Side-chain requirements of a minibinder for the ribosome maturation factor RimM

The binding site on bacterial RimM poses a problem of mixed chemistry. Its strands offer backbone groups for hydrogen bonding and carry nonpolar side chains that favor burial, yet these lie among charged residues that are costly to strip of water. A binder must cover the former while accommodating the latter. All structures and outcomes described here come from computational prediction, and real binding may differ.

The target sequence is MEKSKLVVIGEVVKPHGIRGEFSVESHADSPRLFAVGARLGLRGKNRPERFVTVRSCRPHQGRLLLTIEGVEDRDAAEALRGLEVVVPPEALPELPDDEIYLHEIVGFACVLPDGTPVGELEAFMDSPGQDLWLIRAPDGREILFPAHDESVLEIDEEQRRIVIDPPPGLLEL

The starting design, a 77-residue minibinder, is RKYRFRFPGLPGSGKEDAITLYRMKDGSFSRVRIPTSDLKTKEDVEKAIEEVKKKYPDLKLTPEKKFYALLLNFLNR

In silico complex, binder last:
């Protein structure tokens, strides 16, 4: 049984130097997912992902500098530019019971407290001072829902359902 | 208040000095990140919107005015 879902944890930005090192913009605050010996998928738009082994990783100017097995010069590193760095979900750290990875709840049905359907959670916008969820209504409308402690009332992982309390008037837009 | 939400990998990515759109596409989670240091003018905001549209061309931009307004409100801080 193949695992088809992968989680993007970074993106290859550019080569660094002439010995195969390349810069990665990480989505994570910690380099643990990029530790030596880690198996990472490199994925482009028009080709299947290729799993590679990290040979070295060091922080550099807000990004990570990596080398991987088999990539030892600048031309080989250049071929990696723009690829997404992905891992299977099982490689992510387990979270405390009161935390949920956002990627785990994509596709959940959003409903009002009385059970009235609103739509399906499709995307997230994280910004200073405001987090917005993109909920796709059944008629195709995109609803930008302000997600916070008072507006997200319940997440039911077994039912794949989220109870939300949108501000007045939001759903009528 | 039962859950705290975390982005893929580790908490806190994208919250400071950037506006980030995270999305599931083709069974994989992806993002586009717009550093707030790149948002100094209305022209910068328009370029940022175009970058989002390049990565996610299927998004209808009815929320575009709201997303654009979000970025413009940041310019006024």
């Amino acid at each position: 049984m193949e695992k088809s879902k992968l989680v993007v944890i970074g993106e290859v930005v550019k080569p660094h130097g002439i010995r195969g090192e390349f810069s990665v913009e990480s989505h994570a605050d910690s380099p643990r997912l990029f530790a030596v010996g880690a198996r990472l998928g490199l994925r482009g738009k028009n080709r299947p992902e290729r799993f590679v082994t990290v040979r070295s990783c060091r922080p550099h100017q807000g990004r990570l500098l990596l080398t991987i097995e088999g990539v030892e010069d600048r031309d080989a590193a250049e071929a990696l530019r723009g690829l997404e760095v992905v891992v299977p979900p099982e490689a992510l750290p387990e979270l405390p019971d009161d935390e949920i990875y956002l990627h785990e709840i994509v596709g959940f049905a959003c409903v009002l407290p009385d059970g009235t359907p609103v739509g399906e959670l499709e995307a997230f916008m994280d910004s200073p001072g405001q987090d917005l969820w993109l909920i796709r209504a059944p008629d195709g409308r995109e609803i930008l829902f302000p997600a916070h402690d008072e507006s997200v009332l319940e997440i039911d992982e077994e039912q794949r359902r989220i109870v939300i309390d949108p501000p007045p008037g939001l759903l009528e837009l | 208040r039962k859950y705290r939400f975390r982005f893929p990998g580790l908490p806190g990515s994208g919250k400071e000095d950037a506006i980030t759109l995270y999305r599931m596409k083709d069974g994989s989670f992806s993002r586009v990140r717009i550093p707030t240091s790149d948002l100094k003018t209305k022209e910068d905001v328009e370029k940022a919107i175009e970058e989002v549209k390049k990565k996610y061309p299927d998004l209808k931009l009815t929320p575009e005015k709201k997303f654009y307004a979000l970025l413009l409100n940041f310019l006024n801080r």

In this design, the binder's first strand pairs with the target backbone from Asp98 to Leu102, and its second strand with target Phe124 and Asp126. Its third strand and second helix add side-chain contacts. Each variant is made from the best design so far and compared with it.

The mutation G12A adds a methyl group to a binder loop, where Gly12 only grazes target Asp29. Versus the starting design, the variant is predicted to bind equally well, and it is not kept. Ala12 has no lasting contact, and a new backbone hydrogen bond between binder Gly9 and target His27 brings no evident gain.

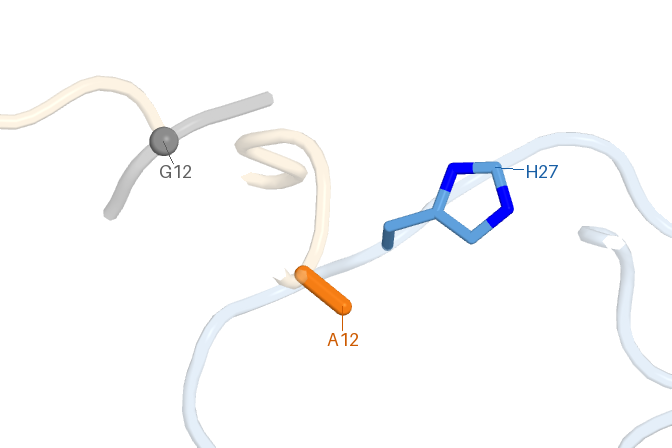
G12A near target His27, with the old binder overlaid on the new pose, the old residue in gray, the new side chain in orange and the target in blue. Here and below, any dashes link polar atoms that lie close in one sampled model; some don't hold up in repeat predictions, and the text doesn't count them.

R1H/K15H replaces binder Arg1, which forms a salt bridge with target Asp149, and binder Lys15, which has no stable partner. After these mutations, the binder is expected to hold the target about as tightly as before, so the starting design stays. His1 merely brushes target Asp98, and His15 target Asp126. The lost salt bridge seems dispensable, perhaps because water competes well for charges at a chain end.

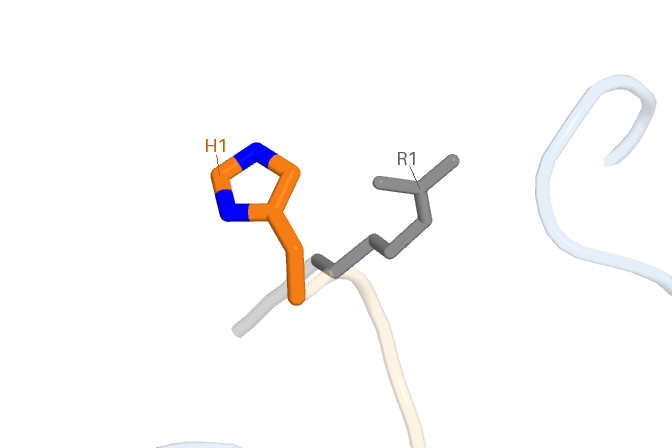
R1H, with the old binder overlaid on the new pose and no target residue near enough to draw.

R4Y/G12R alters loop residue Gly12 again, together with binder Arg4, which lies against target Glu99 and makes backbone hydrogen bonds to Asp98 and Ile100. No effect on affinity is expected, and neither mutation is retained. Tyr4 preserves the backbone bonds and rests against target Asp98 and Glu99, while Arg12 scarcely reaches Asp29. Position 4 probably contributes mainly through its backbone, and position 12 appears peripheral.

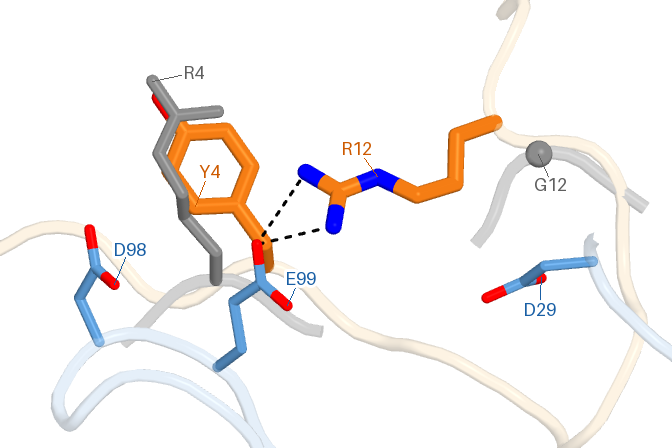
R4Y/G12R beside target Asp29, Asp98 and Glu99.

I19S puts a small polar residue in the binder's second strand, where Ile19 contacts target Ser127. The prediction is for worse binding, and the mutation is dropped. The variant cannot be placed on the target with confidence, so its contacts are unknown. Isoleucine favors strand conformations and may steady the segment that pairs with the target.

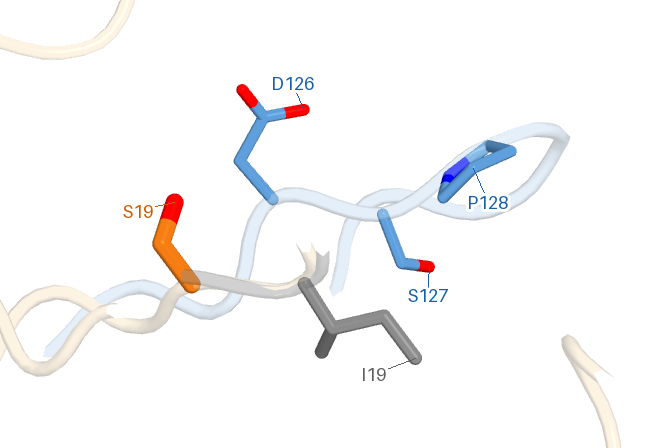
I19S laid onto the earlier design's pose, near target Asp126, Ser127 and Pro128.

S28V changes the binder's third strand, where Ser28 makes only glancing contact with target Arg43. Versus the starting design, this variant is predicted to bind far better, and it becomes the best design so far. Val28 nestles against target Leu6 and Arg43. Nearby, binder Gly27 gains a backbone hydrogen bond to target Lys5, and binder Met24 and Tyr22 reach target Ser4 and Leu102, respectively, although some contacts elsewhere lapse, including the salt bridge from binder Arg23 to target Glu122. Valine probably both supplies a nonpolar face for Leu6 and holds the strand in a shape suited to pairing.

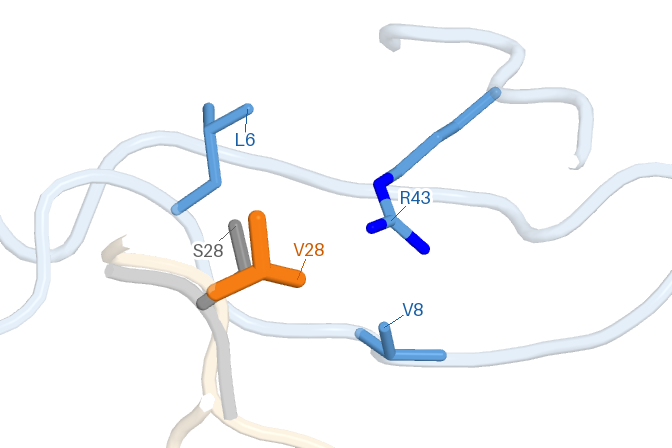
S28V with target Leu6, Val8 and Arg43.

L10K/A69R replaces binder Leu10, a loop residue that skims target Ala28 and Asp29, and binder Ala69, which lies in the second helix without a steady contact. After these mutations, the binder is expected to hold the target more tightly, and both are carried forward with S28V. Lys10 forms a backbone hydrogen bond with target His27, Arg69 finds no lasting partner, and binder Lys66 now touches target Leu134. Added positive charge may suit this acidic target, but neither new side chain forms a salt bridge, and the gain cannot be assigned to either alone.

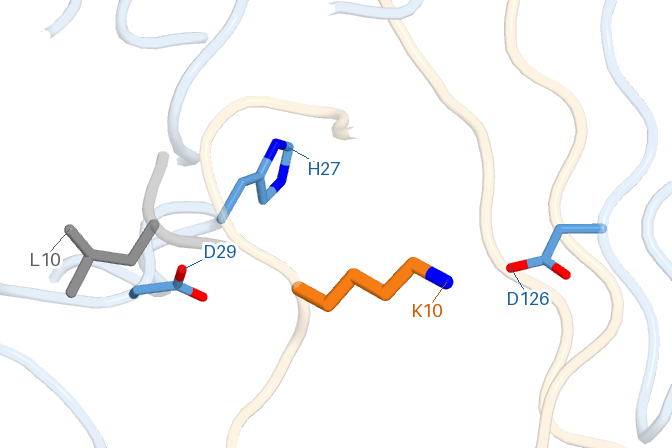
L10K near target His27, Asp29 and Asp126, with the old binder overlaid on the new pose.

Y3R/R6K acts in and beside the binder's first strand. Tyr3 covers target Ile100 and Ile155, while Arg6 forms salt bridges with target Asp29 and Glu99 and lies along Leu95 and Tyr101. The predicted effect on affinity is strongly detrimental, and the pair is discarded. Arg3 touches target Asp98 and Ile155 but leaves Ile100. Lys6 keeps its backbone bonds and its contacts with Asp29 and Leu95, yet loses Glu99 and Tyr101. Lysine lacks the broad guanidinium group that can span several partners, and arginine is a poor cover for isoleucines, so either mutation could be responsible.

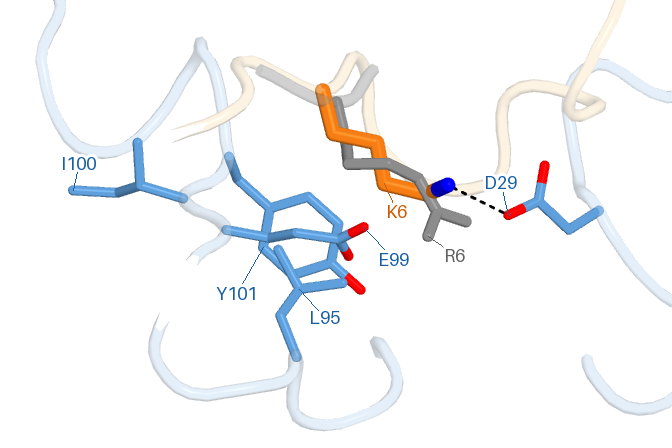
R6K among target Asp29, Leu95, Glu99, Ile100 and Tyr101.

T20M/L21Y concerns the second strand, where binder Thr20 pairs through its backbone with target Asp126 and binder Leu21 rests on target Met125. The variant is predicted to bind far worse and is set aside. Met20 retains the backbone bond, and Tyr21 touches target Ala123 as well as Met125, but binder Ile19 moves from target Ser127 to Met125. The larger residues may disturb how the strand sits, though their separate effects are unresolved.

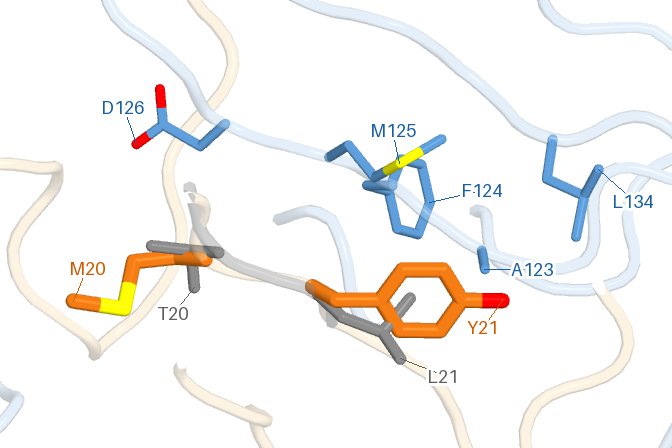
T20M/L21Y along target Ala123, Phe124, Met125 and Asp126.

F29Y/K66V changes two well-connected binder residues. Phe29, in the third strand, bonds to the backbone of target Leu6 and Val8 and sets its ring among Leu102, His103, Val106 and Phe124. Lys66, in the second helix, lies along target Leu134, Glu142 and Leu144, with a backbone hydrogen bond to Glu142. Versus the best design so far, the variant is predicted to bind far worse, and it is rejected. The pose shifts. Tyr29 keeps the old contacts and adds target Val7, whereas Val66 has no stable contact. Losing the long lysine chain is one plausible cause, and placing a hydroxyl in a largely nonpolar pocket is another.

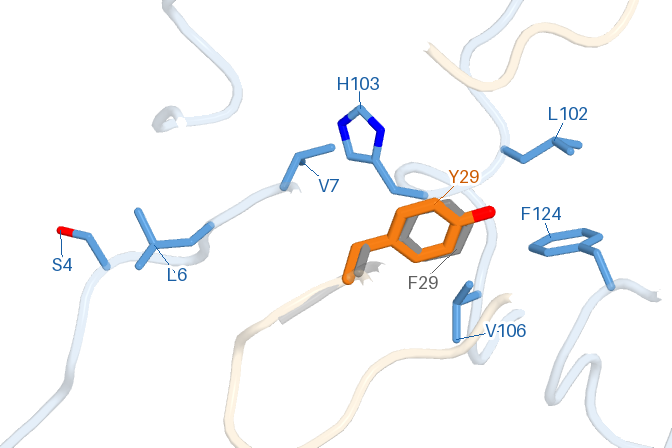
F29Y with target Val7, Leu102, His103, Val106 and Phe124.

S30R lengthens a third-strand binder residue that touches target Val8. After this mutation, the binder is expected to hold the target more loosely, so Ser30 stays. Arg30 retains Val8 and forms a salt bridge with target Glu84, but it also approaches the positive charge of target Arg43, and binder Lys55 loses its own bridge to Glu84. The new ion pair thus appears to replace an existing one while adding repulsion.

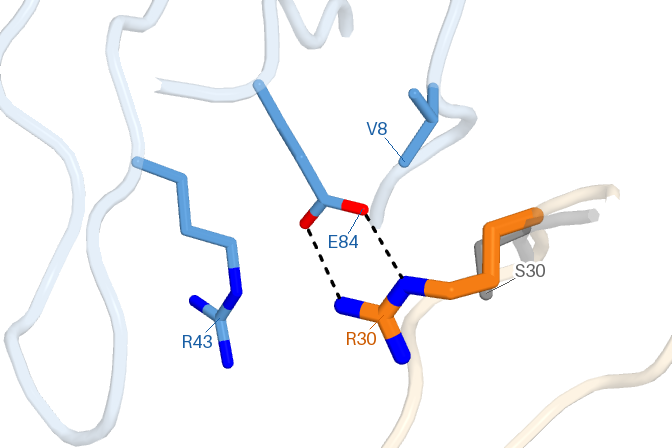
S30R near target Val8, Arg43 and Glu84.

F7Y/K66T replaces binder Phe7, a loop residue lying against target His27, and Lys66, with its contacts to target Leu134, Glu142 and Leu144. The expected effect on affinity is a large loss, and neither mutation is kept. Tyr7 stays by His27 and adds a hydrogen bond to the backbone of target Val8, while Thr66 touches only target Met125. As with valine, a short branched residue at position 66 gives up the lysine's contacts. This suggests that reach matters there, although neither substitution is tested alone.

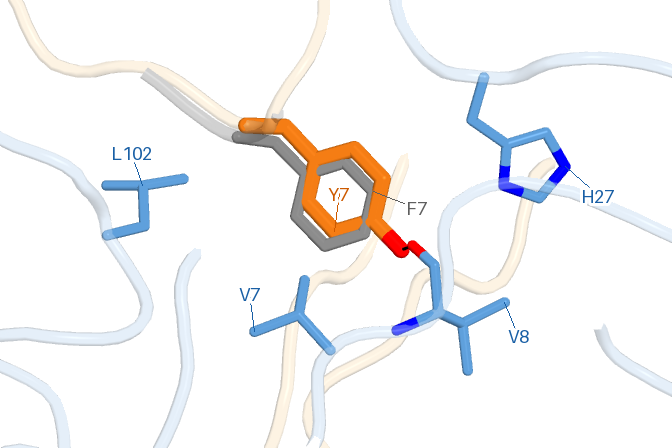
F7Y beside target Val7, Val8, His27 and Leu102.

L21I exchanges binder Leu21, which rests on target Met125, for its isomer. The prediction is for weaker binding, and leucine is retained. Ile21 only brushes target Phe124 and Met125, and binder Lys66 loses target Leu134. Since size and hydrophobicity are nearly unchanged, shape is the likely cause, a reading also consistent with the earlier Tyr21 variant.

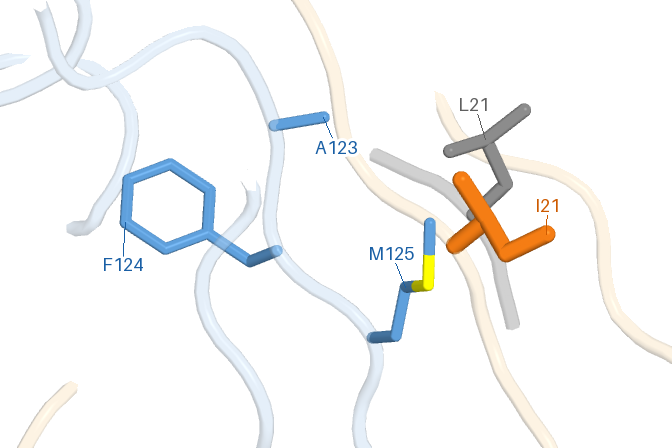
L21I facing target Ala123, Phe124 and Met125.

Y22W/R31E alters binder Tyr22, which contacts target Leu102, Phe124 and Asp126 from the second strand, and binder Arg31, which lies against target His27 from the third. Versus the best design so far, the variant is predicted to bind far worse, and it goes no further. Trp22 keeps the backbone bond to Phe124 but loses the side-chain packing, and Glu31 forms a hydrogen bond with His27. The indole may not fit where the phenol does, and the charge reversal may be unfavorable on an acidic target.

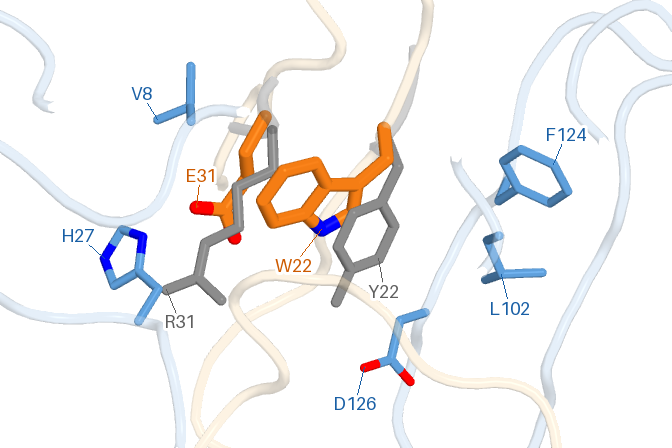
Y22W/R31E with target His27, Leu102, Phe124 and Asp126.

L70V shortens a residue in the binder's second helix that packs against target Met125 and Leu132. After this mutation, the binder is expected to grip the target less firmly, so Leu70 remains. Val70 only grazes target Met125, Leu132 and Leu144, and binder Lys66 loses its backbone bond to target Glu142. Valine is probably too short for this nonpolar patch, and it is also less suited to a helix.

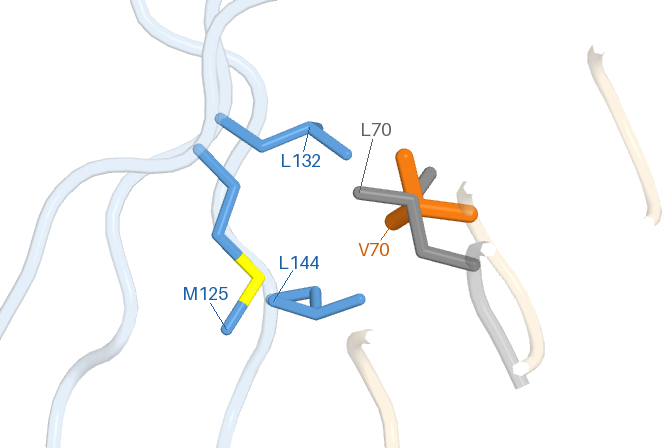
L70V opposite target Met125, Leu132 and Leu144.

F29W/K55Y enlarges binder Phe29 in its pocket among target Leu102, His103, Val106 and Phe124, and replaces binder Lys55, which bridges from the first helix to target Glu84. The predicted effect on affinity is severely detrimental, and the pair is not adopted. No reliable pose emerges from which to read contacts. Crowding of the pocket would fit both this result and the Tyr29 variant, but the removal of the lysine's charge may also contribute.

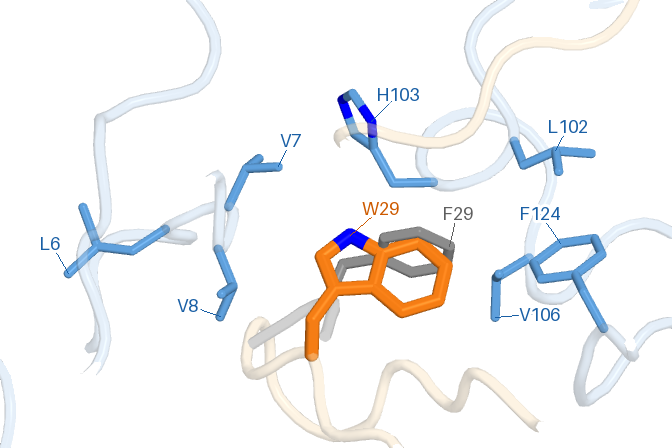
F29W with target Leu6, Val8, Leu102, His103, Val106 and Phe124.

F7V/A18M replaces binder Phe7, next to target His27, and binder Ala18, which lightly touches target Asp126, Ser127 and Pro128 from the second strand. Much weaker binding is predicted, and the best design so far stands. Val7 contacts target Leu102 instead of His27, Met18 engages no more closely than alanine, and binder Lys66 loses target Leu134. Loss of the ring may matter, but the Tyr7 variant keeps a ring and also fares poorly, and the accompanying mutations leave the cause open in both cases.

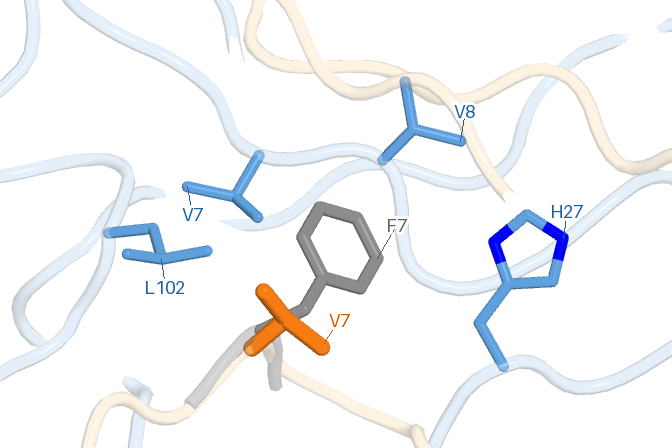
F7V near target Val7, Val8, His27 and Leu102.

The best design overall carries L10K/S28V/A69R. It is predicted to bind far better than the starting design, with a confidently modelled interface, and its sequence is RKYRFRFPGKPGSGKEDAITLYRMKDGVFSRVRIPTSDLKTKEDVEKAIEEVKKKYPDLKLTPEKKFYRLLLNFLNR

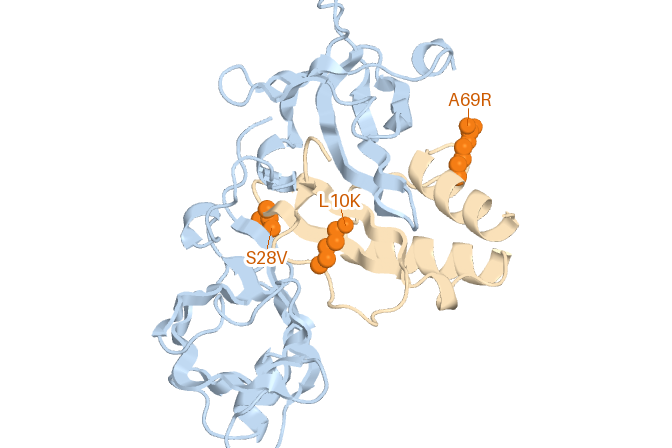
The final complex, with the target in pale blue, the binder in pale orange and the side chains that differ from the start as orange spheres.

For this target, the predictions favor a binder that pairs its backbone with the segments around target Leu6, Ile100 and Phe124 and covers the adjoining nonpolar surface with closely fitting side chains. Single mutations give the firmest evidence: valine at binder position 28 against target Leu6, leucines at 21 and 70 against target Met125, isoleucine over serine at 19, and serine over arginine at 30. Lys10 and Arg69 are favored as a pair. Paired mutations suggest, less certainly, keeping the aromatic residues Tyr3, Phe7, Tyr22 and Phe29 and the long basic residues Arg6 and Lys66. Binder Phe5 also sits in a nonpolar cluster that includes target Leu102 and Trp133, but is untested. Positions 1, 4, 12 and 15 appear to tolerate the substitutions tried. The predictions argue against shortening or rebranching the interface leucines, enlarging rings that already fit, and placing positive charge beside target Arg43, even when the change brings a new hydrogen bond or salt bridge.